The target is a DUF4864 domain-containing protein from Amylibacter.

Target sequence: MKKLLISLTMMLCIAFPMQARNNDIESVISDQFKAFQMDDFERAYEFASPNIQRMYGDVDRFSQMVTNGYPMVHRPSRIEFKEQQEKGGVIYQYVYIIDQQGRGFIAEYAMIEMENGWKINGVDIQRSKDIGV

Starting minibinder: MSEEGKEYLKKFKKIVKKAKKKGFDVISDDLLDHFYEILPELTKQEYILMLRGYIGGLKNYIDNPPEKDEELEKKAKELIKELKKEIEKVKNQ

All structures and effects described here come from comparing computed predictions, and none is measured.

What happens when the binder takes on Glu41→Arg, Glu46→Lys, Gly53→Ala and Lys59→Ile? In the starting baseline, Glu46 forms a salt bridge with target Arg54, which Glu41 grazes. Gly53 brushes target Tyr70, and Lys59 hydrogen-bonds to the backbone of target Ile125. Predicted binding is reduced, so the baseline stays. The variant has no reliable pose, but replacing two acids with bases near a positive arginine could cause repulsion.

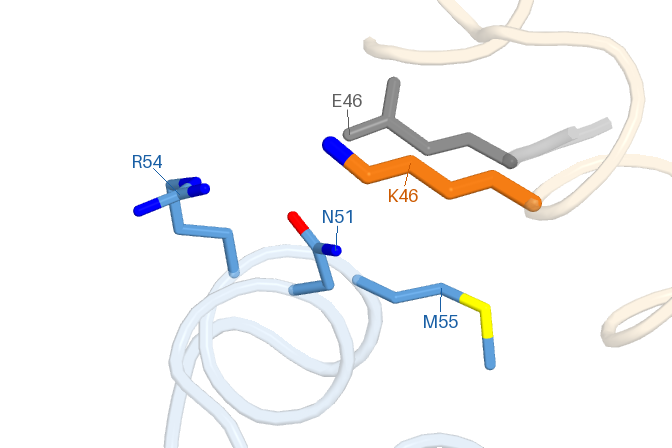
Binder Glu46→Lys is shown with the old side chain in gray, the new one in orange, and target Asn51, Arg54 and Met55 in blue. Each close-up shows one of several predicted models, with close polar atoms joined by dashes; the description keeps to bonds found in a majority of the models.

How does Glu46→Lys fare alongside Ser28→Met and Asn60→Gln? Besides the Glu46 salt bridge, this involves Ser28, which hydrogen-bonds to target Gln64, and Asn60, which bonds to the target's Asn68 backbone and rests on its Gly69 and Pro71. The variant ranks lower and is dropped. Its placement is uncertain, and disturbing any of these polar links might be responsible.

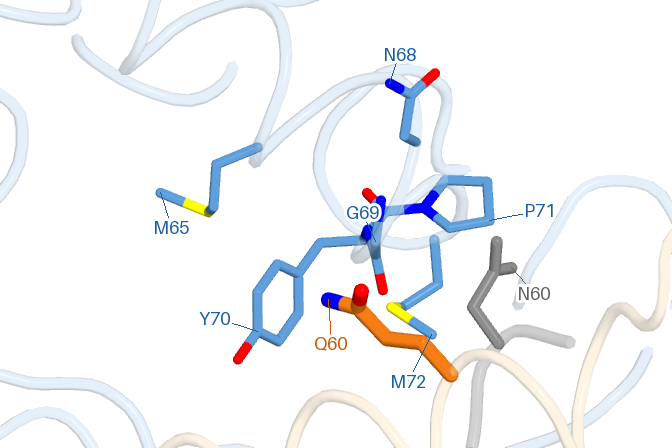
Binder Asn60→Gln is laid onto the baseline pose beside target Asn68, Gly69 and Pro71.

What does Gly53→Phe do alone? This glycine, in the binder's third helix, only brushes target Tyr70. The mutation is expected to reduce affinity and is set aside. No dependable pose emerges, perhaps because this version of the interface cannot accommodate the ring.

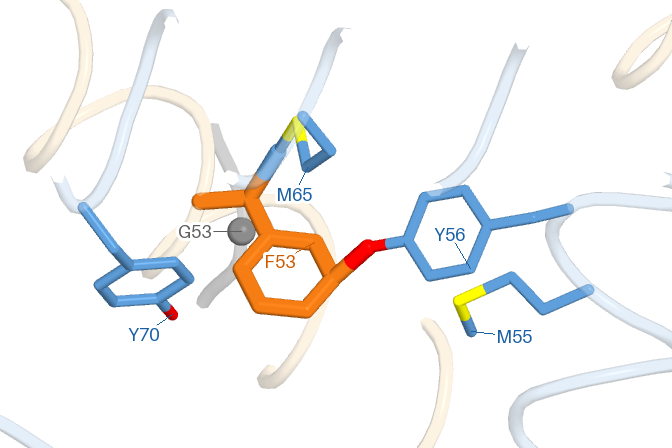
Binder Gly53→Phe appears among target Met55, Tyr56, Met65 and Tyr70.

What follows from Lys22→Glu, Leu31→Glu, Gly56→Gln and Asn64→Asp? Lys22 has no lasting target contact, while Leu31 lies against target Tyr56 and Arg61. Gly56 skims target Gly69 and Tyr70, and Asn64 hydrogen-bonds to target Arg103. Predicted binding is essentially unchanged, and the baseline is retained. Binder Gln56 packs against target Tyr70 and Ile125 and bonds to the latter's backbone, but binder Glu31 and Asp64 make only faint contact. Gains and losses may cancel.

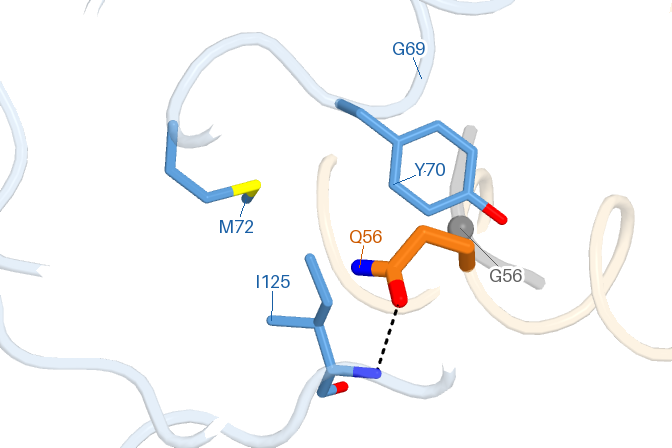
Binder Gly56→Gln is drawn with target Gly69, Tyr70, Met72 and Ile125.

And if Gly56→Gln comes with Lys17→Glu and Gln45→Glu? The glycine skims target Gly69 and Tyr70, and the other two make no steady contact. This variant ranks higher and becomes the baseline. Gln56 again lies against target Tyr70 and Ile125, Glu45 just reaches target Asn121, and Glu17 remains unengaged. The glutamine plausibly fills space that glycine leaves empty, although the added negative charges may also contribute.

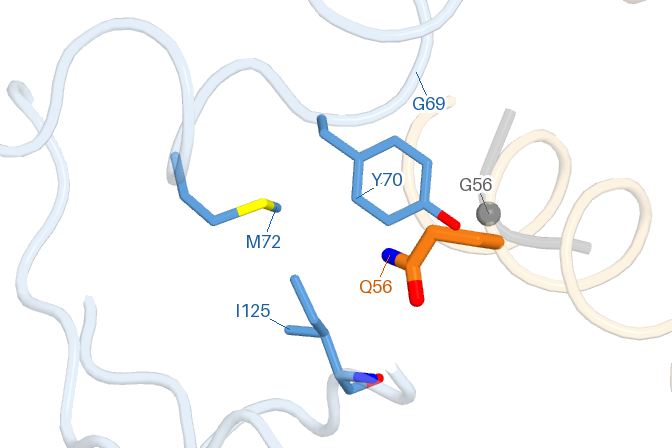
Target Gly69, Tyr70, Met72 and Ile125 are shown around binder Gly56→Gln.

What does Gly53→Phe do on this baseline, where the glycine still brushes target Tyr70? It is expected to enhance affinity and is carried forward. The ring settles against target Met65, whose flexible, nonpolar side chain suits an aromatic partner. Since the same mutation ranks lower in the starting design, its value depends on context. Gln56, one helical turn away, may help seat the helix so that the ring fits.

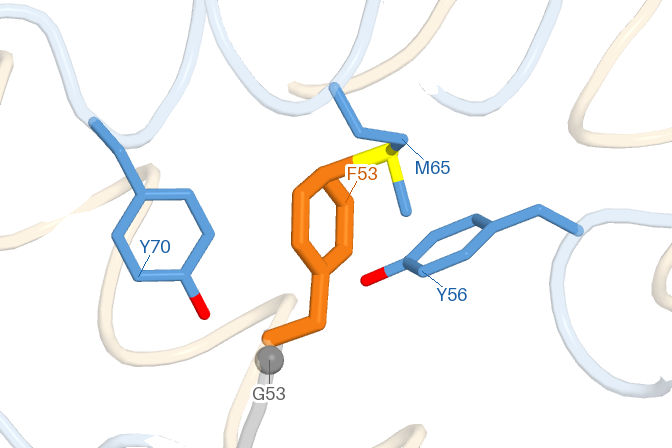
Binder Gly53→Phe is shown beside target Tyr56, Met65 and Tyr70.

How does the binder respond to Phe35→Met in its second helix, where the ring rests on target Met55? Predicted binding is improved, and the mutation joins the baseline. Met35 itself hardly reaches that methionine, while binder Asp63 gains packing against target Phe105. The local contacts do not explain the gain, though a more flexible side chain might make room for binder Phe53.

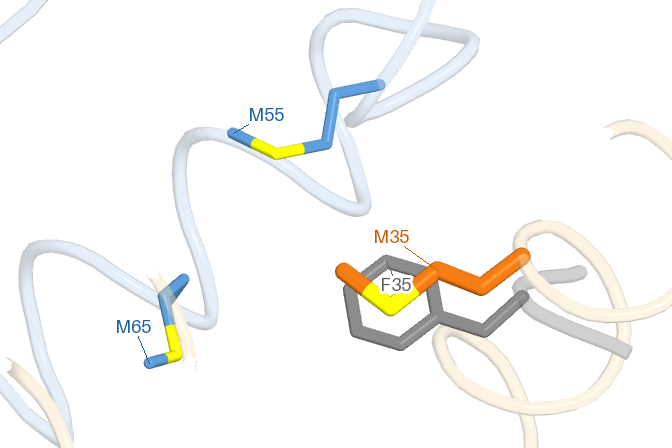
Binder Phe35→Met appears with target Met55 and Met65.

What is the effect of Phe53→Trp? In the current baseline, the phenylalanine lies against target Met55 and Tyr56. The mutation is predicted to be severely damaging, so Phe53 stays. Tryptophan keeps only the contact with Met55, suggesting that its larger ring cannot sit the same way.

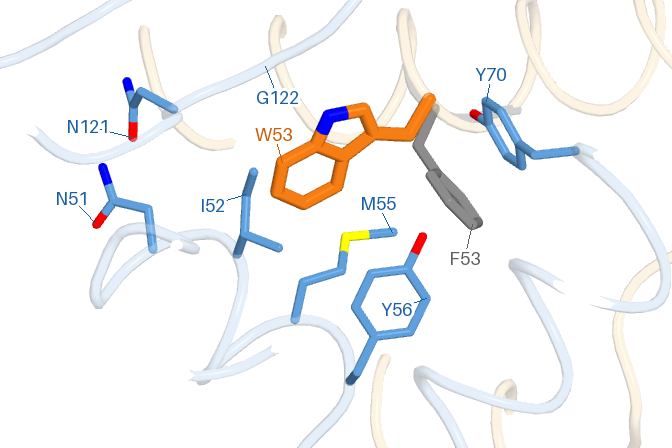
Binder Phe53→Trp is drawn among target residues including Ile52, Met55, Tyr56 and Tyr70.

What comes of combining Asp30→Tyr, His34→Arg, Phe53→Glu and Asn60→Met? Asp30 forms a salt bridge with target Arg61. His34 bonds to the target backbone at Arg54, Met55 and Gly57 and packs against its Tyr56, Gly57 and Arg61. Phe53 touches target Met55 and Tyr56, and Asn60 bonds to the backbone of target Gly69. The variant ranks far lower and is discarded. It cannot be placed reliably. Possible causes include removing an acid and adding a base beside target Arg61, and putting a charge on a nonpolar patch.

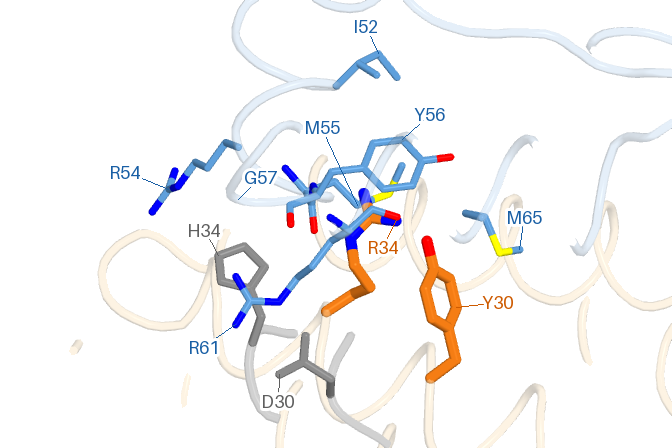
Binder His34→Arg and Asp30→Tyr are laid onto the baseline pose near target Met55, Tyr56, Gly57 and Arg61.

How do Ile38→Leu, Met50→Phe and Asn60→Val compare with the baseline? Ile38 leans on target Arg54 and Met55, Met50 shares that methionine, and Asn60 bonds to the backbone of target Gly69. Predicted binding is greatly reduced, and none is kept. Leu38 and Phe50 retain the same partners, while Val60 trades the hydrogen bond for packing against target Tyr70 and Met72. That lost bond is a likely cause, but altered shapes at the other two positions could matter too.

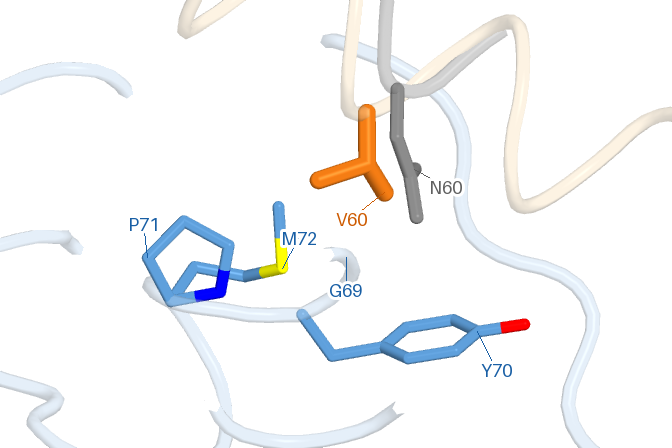
Binder Asn60→Val is shown with target Gly69, Tyr70, Pro71 and Met72.

What about Gln56→Tyr? The binder's glutamine packs against target Tyr70 and Ile125 and hydrogen-bonds to the Ile125 backbone. This mutation is expected to reduce affinity sharply, so the glutamine remains. The new tyrosine lies against target Val123 and Asp124 instead, and binder Asp63 loses its contact with target Phe105. A slender amide that can both pack and bond seems to suit this site better than a rigid ring.

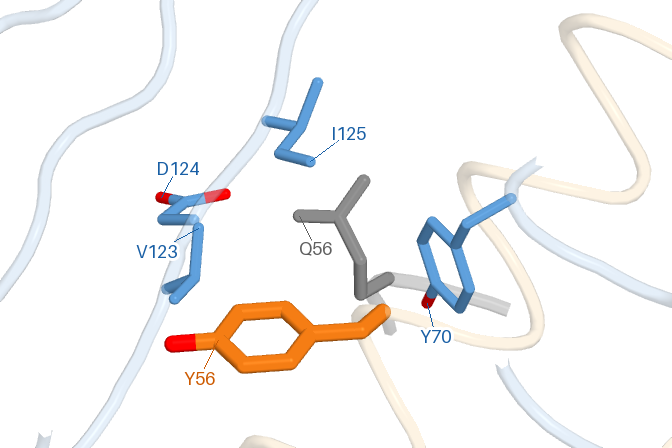
Binder Gln56→Tyr appears beside target Tyr70, Val123, Asp124 and Ile125.

What happens with Leu9→Ile, Ile27→Pro, Met35→Phe and Gly57→Phe? Met35 grazes target Met55, and the others have no stable target contact. The combination is predicted to be strongly advantageous and becomes the baseline. Pro27 and Phe57 both pack against target Asn68, and the restored Phe35 meets target Tyr56. Ile9 makes no steady contact.

In the binder's loop, the Asp25 backbone now bonds to target Asn68 and Ser28 bonds to target Gln64, although binder His34 gives up some contacts. Proline may stiffen the loop in a useful shape while Phe57 extends the interface, but no mutation can be credited alone.

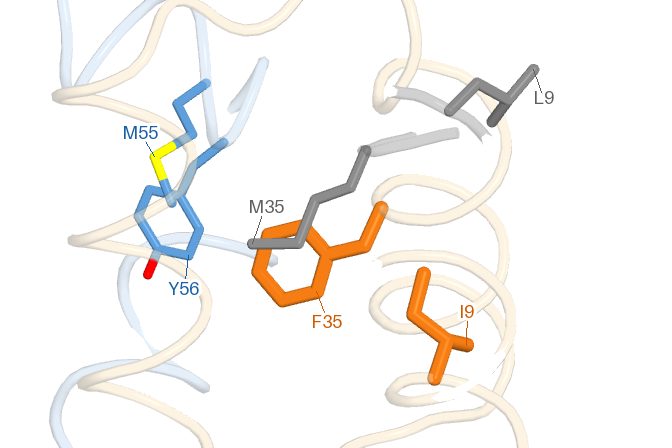
Binder Met35→Phe and Leu9→Ile are shown, along with target Met55 and Tyr56.

Where does a variant with Leu31→Lys, Asp63→Glu and Asn64→His stand? Leu31 nestles against target Tyr56, Arg61 and Gln64, Asp63 just reaches target Arg103, and Asn64 has no steady partner. It ranks far below the baseline and is not adopted. Its pose is unresolved, but a lysine at position 31 would plausibly disrupt the packing and repel target Arg61.

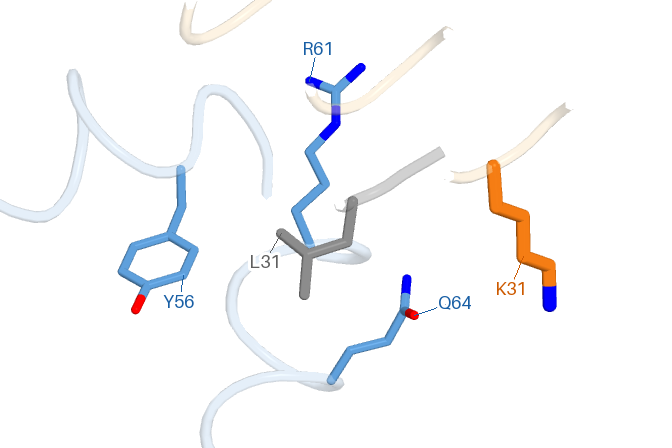
Binder Leu31→Lys is laid onto the baseline pose beside target Tyr56, Arg61 and Gln64.

What do Ile38→Ser, Met50→Ile, Phe57→Leu and Asn64→Ser do together? Ile38 and Met50 rest on target Met55, Phe57 rests on target Asn68, and Asn64 is unengaged. Expected affinity falls steeply, and the baseline holds. Ser38 loses contact, Ile50 and Leu57 keep their partners, and Ser64 bonds to target Arg103. The binder's loop lets go of target Asn68 and loses its backbone bond to target Gln64. Smaller side chains may loosen the fit more than new contacts, including binder Leu39 on target Arg54 and Met55, can offset.

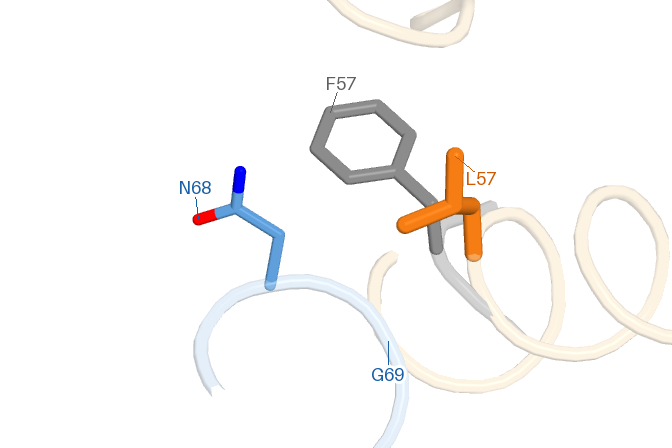
Binder Phe57→Leu is drawn next to target Asn68 and Gly69.

How does the interface respond to Ser28→Asn, Glu46→Gln and Asn60→Leu? Ser28 bonds to target Gln64, and Glu46 pairs with target Arg54 while touching target Met55. Asn60 bonds to the target backbone at Asn68 and Gly69 and rests on its Pro71. Predicted binding is much reduced, so these mutations are left out. No trustworthy pose is available, but glutamine cannot form a salt bridge and a leucine side chain cannot hydrogen-bond, so separate anchors may fail together.

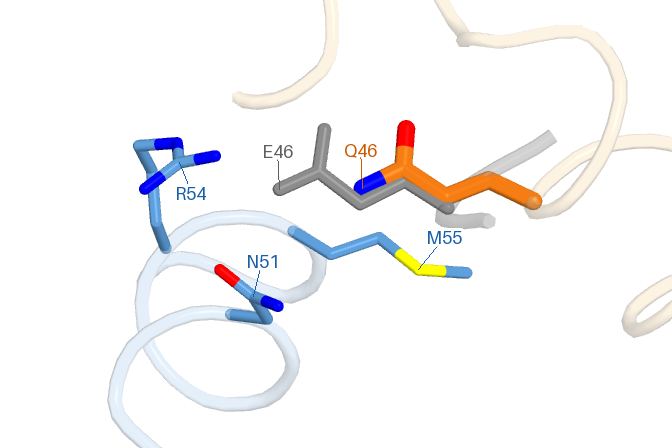
Binder Glu46→Gln is laid onto the baseline pose with target Asn51, Arg54 and Met55.

What results from Pro27→Tyr, Leu31→Val, His34→Glu and Phe57→His? Pro27 and Phe57 both touch target Asn68. Leu31 and His34 share target Tyr56 and Arg61, with the leucine also reaching target Gln64 and the histidine bonding to the target backbone at Met55 and Tyr56. The set is predicted to be very damaging and is rejected. With the pose uncertain, a reasonable guess is that both patches lose their fit.

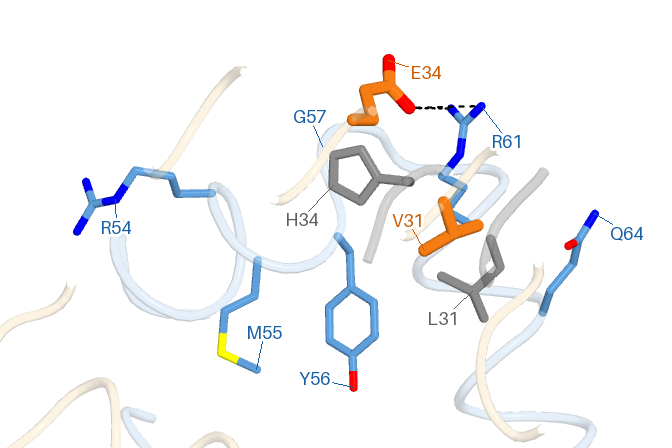
Binder His34→Glu and Leu31→Val appear near target Met55, Tyr56, Arg61 and Gln64.

What is the effect of His34→Met, Glu46→Asn and Arg52→Lys? His34 bonds to the target backbone at Met55 and Tyr56, while Glu46 and Arg52 form salt bridges with target Arg54 and Asp124, respectively. The variant ranks far lower, leaving the baseline in place. No clear bound arrangement emerges. Methionine lacks histidine's hydrogen-bonding ring, asparagine has no charge, and lysine keeps arginine's charge without its flat tip, so each could contribute.

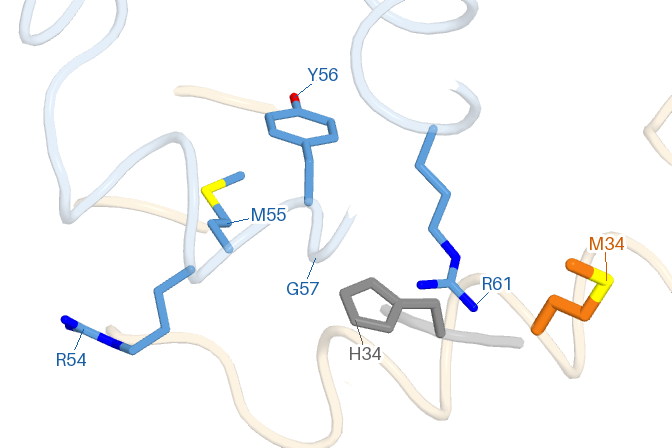
Binder His34→Met is laid onto the baseline pose among target Met55, Tyr56, Gly57 and Arg61.

The best design overall ranks far higher than the start and has a confidently predicted interface. It carries Leu9→Ile, Lys17→Glu, Ile27→Pro, Gln45→Glu, Gly53→Phe, Gly56→Gln and Gly57→Phe, with position 35 back at its original phenylalanine.

Its sequence is: MSEEGKEYIKKFKKIVEKAKKKGFDVPSDDLLDHFYEILPELTKEEYILMLRFYIQFLKNYIDNPPEKDEELEKKAKELIKELKKEIEKVKNQ

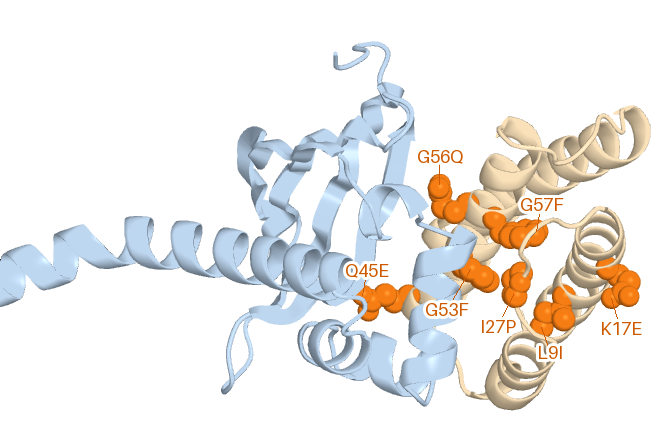
The whole final complex shows the target in pale blue and the binder in pale orange, with side chains that differ from the start as orange spheres.

For this target, the predictions favor a binder that covers target Met55 and Tyr56 with nonpolar side chains, here Leu31, Phe35, Ile38, Leu49 and Met50. Along the binder's third helix, they favor phenylalanine at 53 against target Met65, glutamine at 56 against target Tyr70, and phenylalanine at 57 against target Asn68. A binder loop carrying Pro27 and Ser28 extends the fit over target Asn68 and Gln64.

Around this packing, the preferred design matches charges, with binder Asp30, Glu46 and Arg52 facing target Arg61, Arg54 and Asp124. It also holds the target backbone through the hydrogen-bonding side chains of binder His34 and Asn60. Support for these roles, as for the loop and Phe57, comes from modelled contacts and grouped mutations, so their individual importance is uncertain.

The predictions argue against tryptophan at binder position 53 and tyrosine at 56. Less directly, they disfavor positive charges near target Arg54 or Arg61, replacing binder His34 or Asn60, and shrinking the nonpolar contacts. They favor added bulk only where its surroundings suit it, as with Phe53, which ranks lower in the starting design and higher once Glu17, Glu45 and Gln56 are present.